A hydrophobic pocket with lysines and an arginine around its rim presents a mixed chemical problem: nonpolar surfaces favor burial, while charged groups give up their water at a cost. This site belongs to the basic phospholipase A2 homolog Ts-K49b from Trimeresurus stejnegeri, and the binder is a nanobody.

Target: GVIELTKMFVQEMGKNALTSYSLYGCNCGPGGRRKPMDATDSCCHVHKCCYKKLTDCDPIKDRYSYSWVNKAIVCGEDNPCLKEMCECDKAVAIRFRENLDTYDKKKKINLKLFCKKTSEQC

Starting nanobody: EVQLVESGGGLVQPGGSLTLSCAASGFDMKYFAMAWYRQAPGKKRELVAAIDLAGEADYMDSVKGRFTISRDNAKNSVYLQMNSLRAEDTAVYYCARFFFFELGEPSWGQGTLVTVSS

The predicted pose of the binder on its target:
Amino acid sequence: GVIELTKMFVQEMGKNALTSYSLYGCNCGPGGRRKPMDATDSCCHVHKCCYKKLTDCDPIKDRYSYSWVNKAIVCGEDNPCLKEMCECDKAVAIRFRENLDTYDKKKKINLKLFCKKTSEQC
Amino acid sequence: EVQLVESGGGLVQPGGSLTLSCAASGFDMKYFAMAWYRQAPGKKRELVAAIDLAGEADYMDSVKGRFTISRDNAKNSVYLQMNSLRAEDTAVYYCARFFFFELGEPSWGQGTLVTVSS
């Protein structure tokens, strides 16, 4: 759920990572998938695609367990949907960290008014 | 149960001011970005203002300098201060909550009508 995702961002990127991505670009935050503006925006597009595979759990409110071992997220859930959710959340947290070098503060709060529809599928 | 209840709408003259309020319940607002949308008759619902978890905000161009979004996480509430109102601001205003990676429509309130007319 949102609690685990929030914690993973703090673990991977530090204290203020949650606020940096909640409205970023065309794909982070509200609305459907759009043409990504940059690598960081693409992370959100991929994460939305990852969540589309979840059929039997709620990525907002459902809780799952994971471990922080040797500075790495380890997903150990037995429930298949919760394990998939954990892997989706782990992947986006890591991918955001890997793309910090091209993060653009000018895209931090985007109202999506000029975002183009994407032809990209999951 | 997630609920968003907008209030503060009404009839106001051009150039006037109005403060909208949104009371949230059923979730902890500190984990979510919040927004105000509006829908004029015959038009699509459009994002007016958004505020992130840290209180940083942005606005559609036509309302910049006139509208201010704010949040009070302790009261689980979001506000929209609307100044220098114009006829084109007439719409139903909706408070919205969205999850960081929203898969569908955001959660909506019932809306509050703002009418700007001389």
């Amino acid at each position: 759920g949102v609690i685990e995702l929030t914690k993973m961002f703090v673990q991977e990127m530090g204290k203020n990572a949650l606020t940096s991505y909640s409205l970023y670009g065309c794909n982070c935050g509200p609305g459907g998938r759009r043409k990504p503006m940059d690598a960081t925006d693409s992370c959100c597009h991929v994460h939305k695609c990852c969540y589309k595979k979840l059929t039997d759990c709620d990525p907002i409110k459902d809780r799952y367990s994971y471990s922080w071992v040797n500075k790495a997220i380890v997903c150990g859930e037995d429930n298949p949907c919760l394990k998939e959710m954990c892997e989706c959340d782990k992947a986006v947290a890591i991918r955001f960290r890997e793309n910090l070098d091209t993060y653009d503060k000018k895209k931090k709060i985007n109202l999506k008014l000029f975002c183009k529809k994407t032809s990209e599928q999951c | 149960e997630v609920q968003l209840v907008e209030s503060g709408g009404g009839l106001v003259q051009p150039g006037g001011s109005l403060t909208l309020s949104c009371a949230a319940s059923g979730f902890d607002m500190k984990y979510f970005a919040m927004a105000w949308y509006r829908q004029a008759p015959g038009k699509k619902r459009e994002l007016v203002a958004a505020i992130d978890l840290a209180g940083e905000a942005d606005y559609m161009d036509s309302v910049k300098g006139r509208f201010t979004i704010s949040r009070d996480n302790a009261k689980n509430s979001v506000y929209l201060q609307m100044n220098s109102l114009r006829a084109e601001d007439t719409a139903v205003y909706y408070c919205a909550r969205f999850f960081f990676f929203e898969l569908g429509e955001p959660s909506w309130g019932q809306g509050t009508l703002v009418t700007v007319s001389s």

All structures and outcomes here are inferred from computed predictions, and none is measured. Numbering is sequential along each chain, with no antibody scheme. Edits are always to the binder, and the residues it contacts are the target's. Each variant is built on and compared with the incumbent, the best design so far.

Q: Should Asp58→His/Phe100→Met be considered a downgrade from the starting design?

A: No, it is a large predicted upgrade and becomes the incumbent. In CDR2, His58 keeps target Ile109 and adds Leu111, a nonpolar patch that may suit a ring better than a carboxylate. In CDR3, flexible Met100 retains the packing on Phe9, Tyr21, Ser22 and Phe96 and the backbone hydrogen bond to Gly29, and adds Leu18. Neither edit can be credited alone.

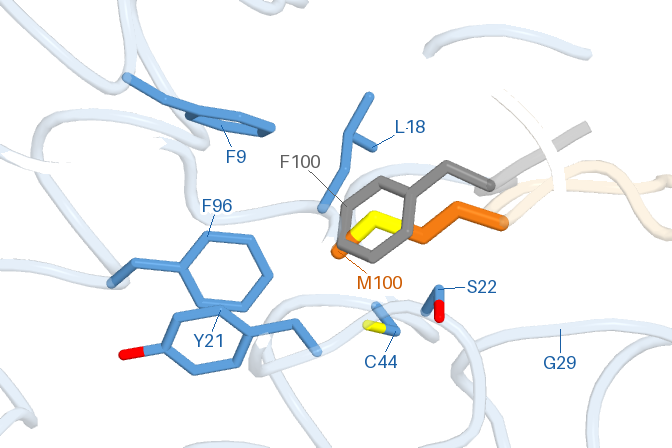
Phe100→Met, old side chain gray and new orange, with target residues including Phe9, Leu18 and Tyr21 in blue. Throughout, dashed lines are the polar contacts of just the one model drawn; some don't hold up in repeat predictions, and the text doesn't count them.

Q: Is Tyr31→Val/Phe101→Ser/Pro106→Met expected to keep, gain or lose binding?

A: It is expected to lose binding. Phe101 fills a pocket that includes target Leu5, Cys44, Val92 and Phe96. Serine hydrogen-bonds to His47 but leaves those walls, probably a poor trade. Val31 also gives up Ile3 and Thr6, and Met106 loses Pro30.

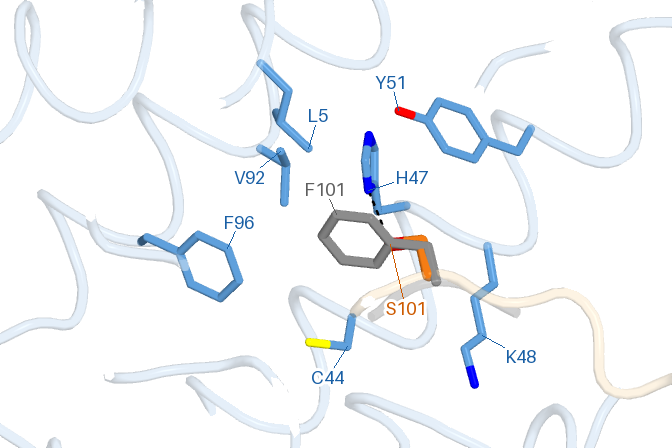
Phe101→Ser with target Leu5, His47, Tyr51 and Phe96.

Q: Is Tyr31→Glu/Glu56→Leu/Met100→Trp an upgrade over the incumbent?

A: No, it is a large predicted downgrade. The binder cannot be placed reliably, so no new contacts explain it. Tryptophan may be too bulky, and Leu56 cannot preserve the salt bridge to target Lys108.

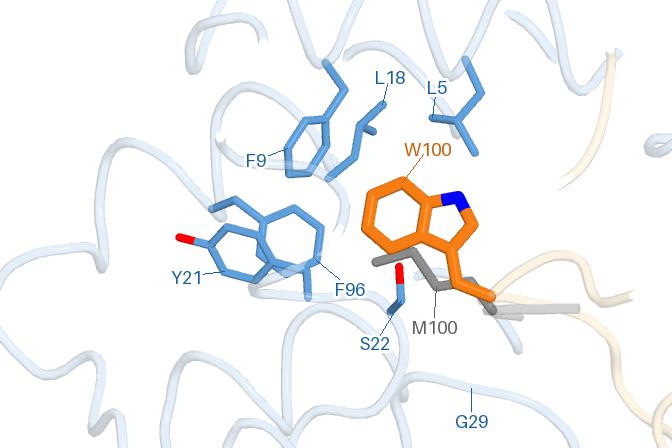
Met100→Trp with target Phe9, Leu18 and Tyr21.

Q: What is Phe32→Leu/Phe101→Met/Leu103→Gln likely to do to binding?

A: Diminish it greatly, the prediction says. Met101 retains only Leu5 and Tyr51 of the target pocket, and Leu32 loses Ile60. Gln103 hydrogen-bonds to Gly32, Arg33 and Lys48, apparently without repaying the lost packing.

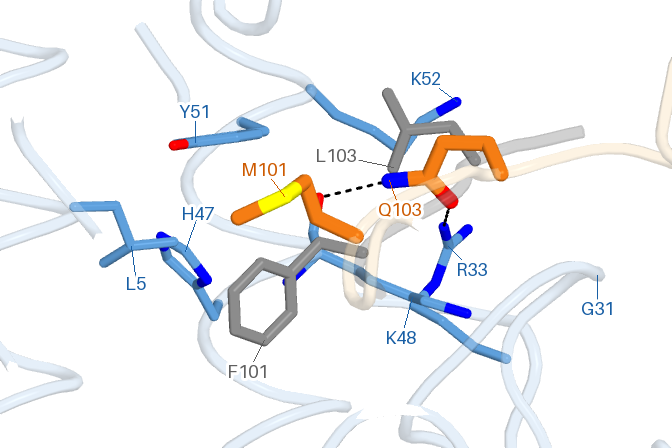
Phe101→Met/Leu103→Gln with target Leu5, Arg33, Lys48 and Tyr51.

Q: Should Ala54→Leu be considered a downgrade?

A: No, it is modelled as essentially a lateral move, and the incumbent stays. Leucine reaches target Leu18 and Thr19 where alanine has no stable partner. Contacts elsewhere with Leu23, Ile109 and Leu111 drop away, perhaps cancelling the benefit.

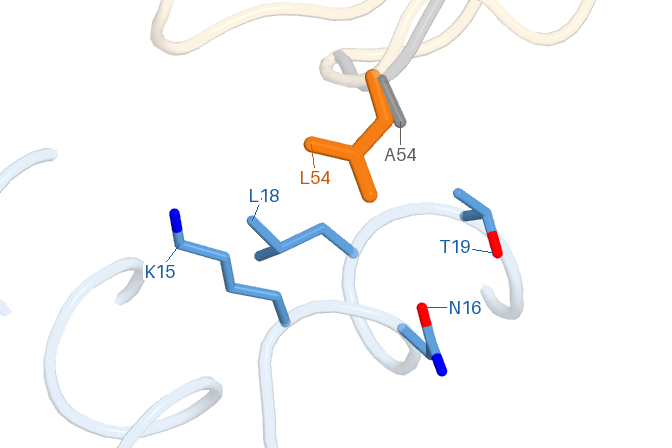
Ala54→Leu, with the old binder laid onto the new pose, near target Leu18 and Thr19.

Q: Should we expect Ala33→Asn/Pro106→Trp to keep, gain or lose binding?

A: A loss is predicted. Ala33 rests against target Leu23, whereas the larger, polar asparagine only grazes Ser22. Trp106 still meets Pro30, but the binder shifts and its Glu56 loses the salt bridge to Lys108.

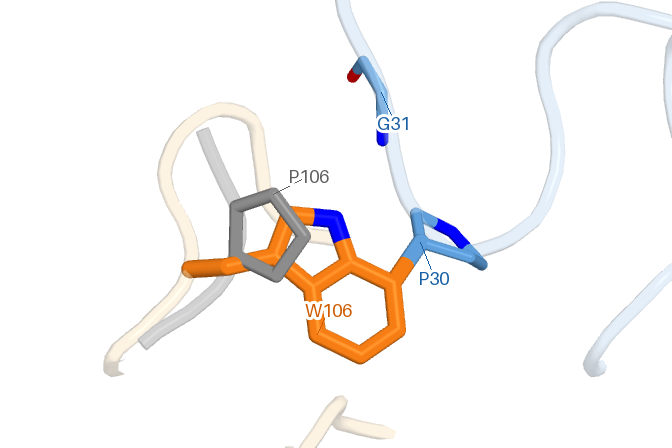
Pro106→Trp beside target Pro30 and Gly31.

Q: Is Leu53→Pro/Met100→Ile/Glu102→Gln an upgrade?

A: Yes, a slight predicted one, and all three edits carry forward. Pro53 keeps target Leu18 and adds Ser22, Ile100 loses Phe9 but holds methionine's other partners, and Gln102 preserves a backbone hydrogen bond to Lys48. These small differences do not clearly explain the gain.

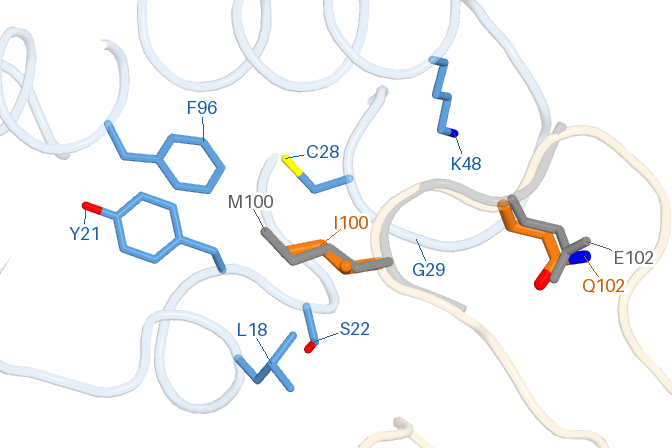
Met100→Ile/Glu102→Gln with target Tyr21, Gly29 and Lys48.

Q: What is Ala57→Ile/Phe98→Ile/Ile100→Leu likely to do to binding?

A: Next to nothing is predicted, so the incumbent stands. Ile57, like alanine, only brushes target Ile109. Ile98 adds Leu23 and Leu100 adds Phe9 and Cys28, while binder Ala33 loses Leu23. Packing seems redistributed without being improved.

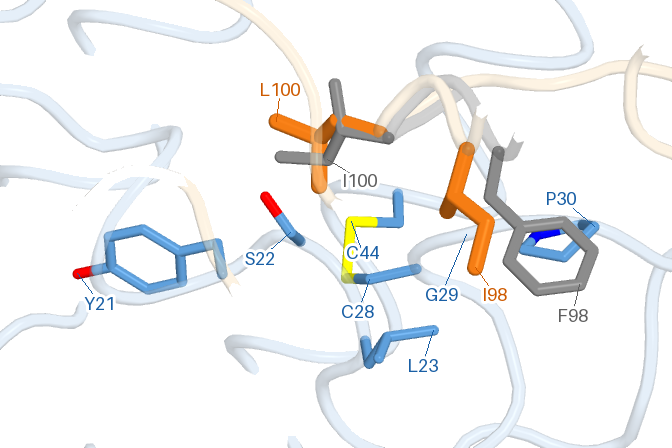
Phe98→Ile/Ile100→Leu with target Tyr21, Leu23, Cys28 and Pro30.

Q: Does Gln102→Asp count as a downgrade?

A: No, it is a predicted upgrade and the new incumbent. Asp102 keeps the backbone hydrogen bond to target Lys48 and settles against Pro30, while binder Gly104 gains a backbone bond with Gly31 and Phe98 regains Leu23. The shorter side chain may seat the loop better, and its charge may suit the basic rim, although no salt bridge appears.

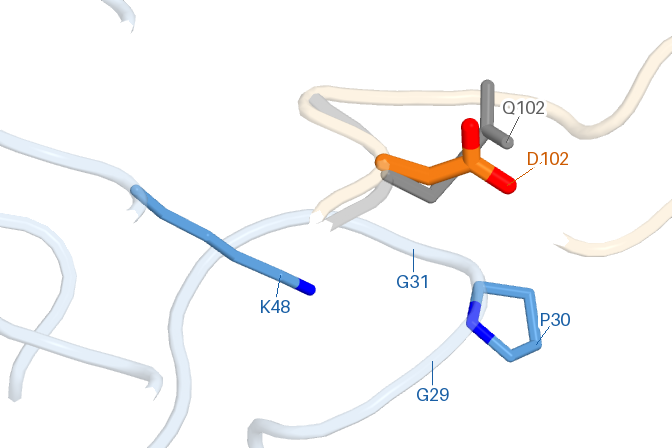
Gln102→Asp with target Pro30, Gly31 and Lys48.

Q: Is Ala54→Leu/Phe101→Val expected to keep, gain or lose binding?

A: It is expected to lose a great deal. Leu54 adds target Asn16, but Val101 touches only His47 and Tyr51. Since Ala54→Leu alone is neutral on an earlier incumbent, the likelier cause is valine, hydrophobic but too short for the pocket.

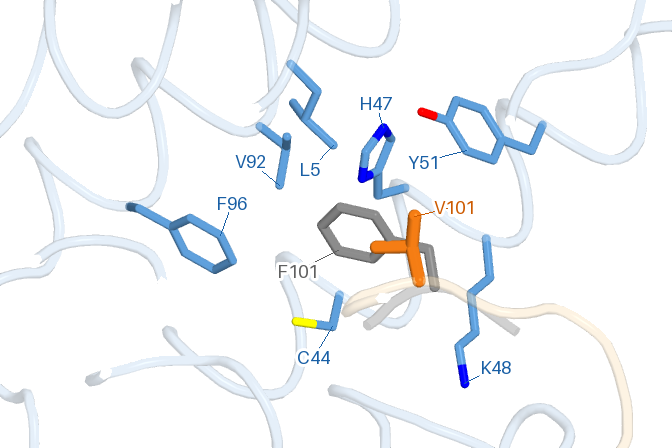
Phe101→Val with target His47, Tyr51, Val92 and Phe96.

Q: Is Ala33→Glu/Ile100→Leu/Asp102→Gln an upgrade?

A: No, it is a large computed downgrade. Glu33 trades target Leu23 for Ser22, and Leu100 trades Leu18 and Phe96 for Phe9 and Cys28. Gln102 keeps aspartate's contacts but reverses a favorable edit. A charge beside nonpolar Leu23 may add to the cost.

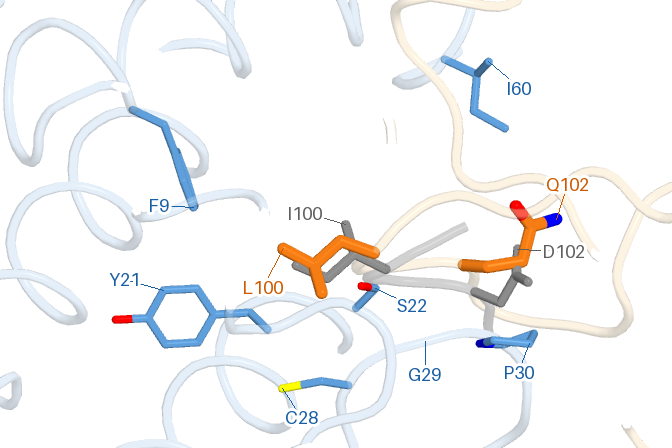
Ile100→Leu/Asp102→Gln with target Phe9, Cys28 and Pro30.

Q: What is His58→Leu/Asp102→Gln likely to do to binding?

A: It is predicted to diminish it. Leu58 adds target Leu111, but Gln102 leaves Pro30 and binder Gly104 loses its bond with Gly31. Giving up aspartate could account for the decline, leaving leucine's own effect unclear.

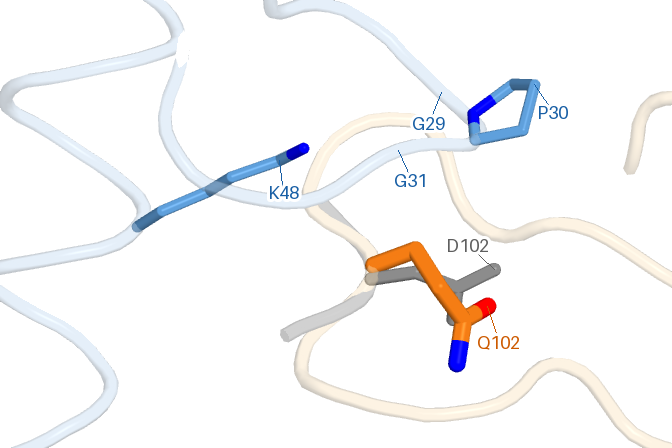
Asp102→Gln with target Pro30, Gly31 and Lys48.

Q: Should Phe101→Lys/Leu103→Tyr be considered a downgrade?

A: Yes, a severe predicted one, with the complex too uncertain for contacts to be read. Burying lysine's charge in the hydrophobic pocket would probably be costly, though tyrosine may also disturb the place leucine holds against target Lys48 and Tyr51.

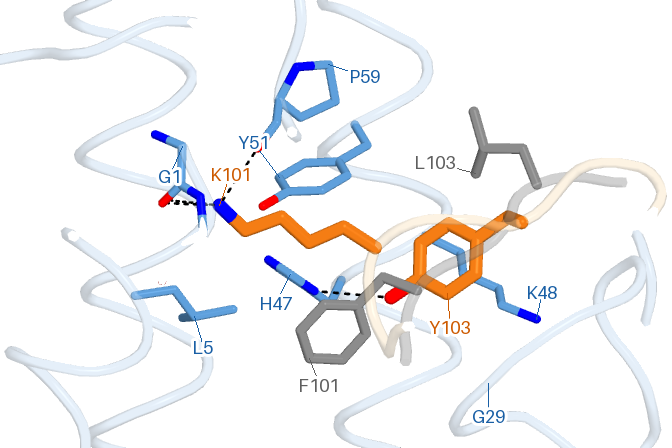
Phe101→Lys/Leu103→Tyr with target Leu5, His47, Lys48 and Tyr51.

Q: Would His58→Phe/Leu103→His be expected to keep, gain or lose binding?

A: The prediction is a loss. Phe58 adds target Leu111, and His103 exchanges Tyr51 for Lys52. Binder Phe101 also loses Phe9 and Asp102 loses Pro30, suggesting a less snug CDR3, though either edit could be responsible.

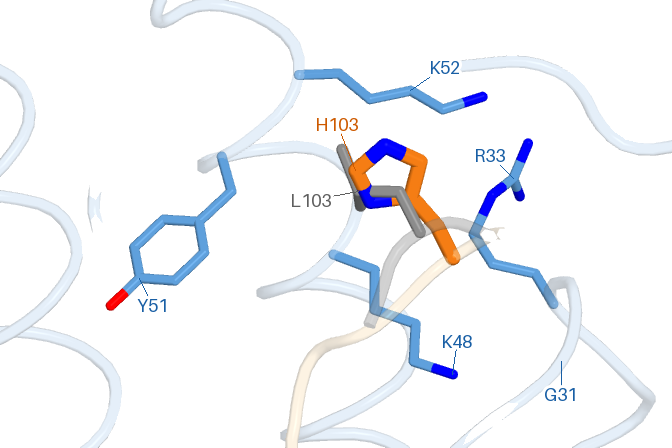
Leu103→His with target Lys48, Tyr51 and Lys52.

Q: Is Phe98→Leu an upgrade?

A: No, it is a modelled downgrade. Leucine meets the same target residues, Leu23 and Pro30, but binder Tyr31, Ala33 and Pro53 lose Leu18, Leu23 and Ser22 respectively. Shape may matter more than aromaticity here, since isoleucine is tolerated in an earlier combination.

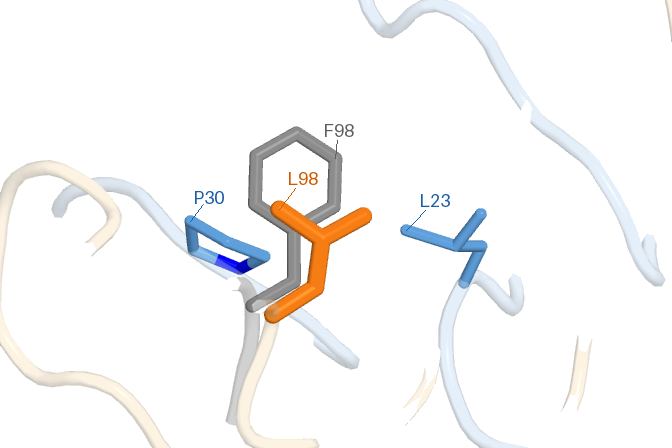
Phe98→Leu beside target Leu23 and Pro30.

Q: What is Arg97→Met likely to do to binding?

A: It is expected to weaken it. Arginine only skims target Ile60, and methionine has no lasting contact, so direct interactions explain little. Binder Tyr31 loses Thr6 and Phe98 loses Leu23, hinting that arginine helps position the loops.

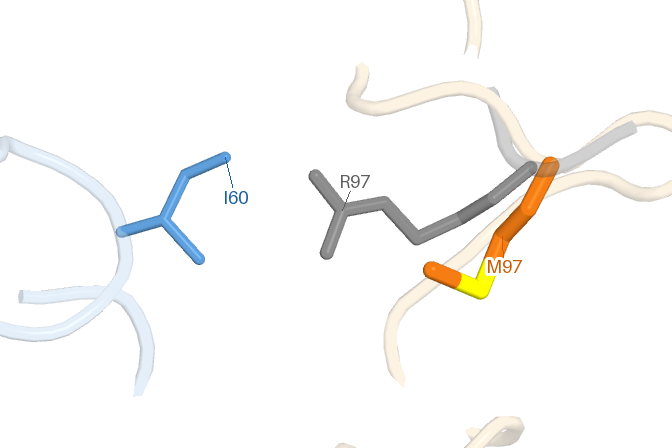
Arg97→Met near target Ile60.

The best design carries Leu53→Pro/Asp58→His/Phe100→Ile/Glu102→Asp. It is predicted to be far better than the start, with a confidently modelled interface.

Final nanobody: EVQLVESGGGLVQPGGSLTLSCAASGFDMKYFAMAWYRQAPGKKRELVAAIDPAGEAHYMDSVKGRFTISRDNAKNSVYLQMNSLRAEDTAVYYCARFFIFDLGEPSWGQGTLVTVSS

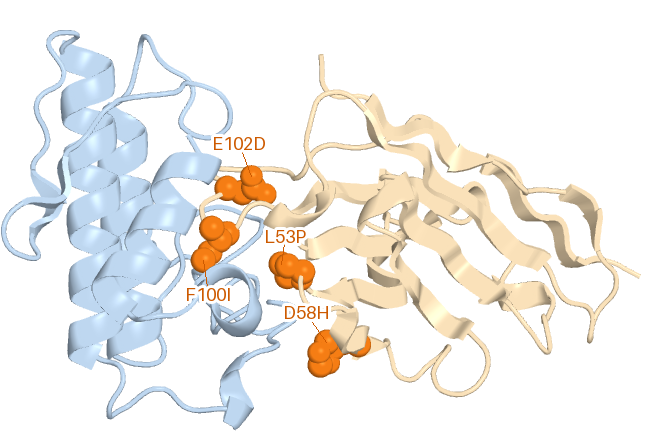
The final complex, with the target pale blue, the binder pale orange and the side chains that differ from the start as orange spheres.

The predictions favor a binder whose CDR3 fills the pocket with Phe101, against target Leu5, Phe9, His47, Tyr51, Val92 and Phe96. Every variant replacing it fares worse, though always alongside other edits. Binder position 100 suits a medium-sized hydrophobe such as isoleucine or methionine, with its backbone bonded to target Gly29. Position 102 prefers aspartate to glutamine, the only gain traced to a single edit.

Around this core, the favored binder keeps Phe98, Phe99, Leu103 and Tyr31 for packing, Arg97 as a possible loop support, and small Ala33 against target Leu23. Its Pro53 lies on target Leu18, His58 on Ile109, and acidic Asp52 and Glu56 pair with Lys108. The predictions caution against small or charged residues at 101 and, less certainly, tryptophan at 100 or larger polar residues at 33. Extra contacts at the rim do not appear to compensate for an underfilled pocket.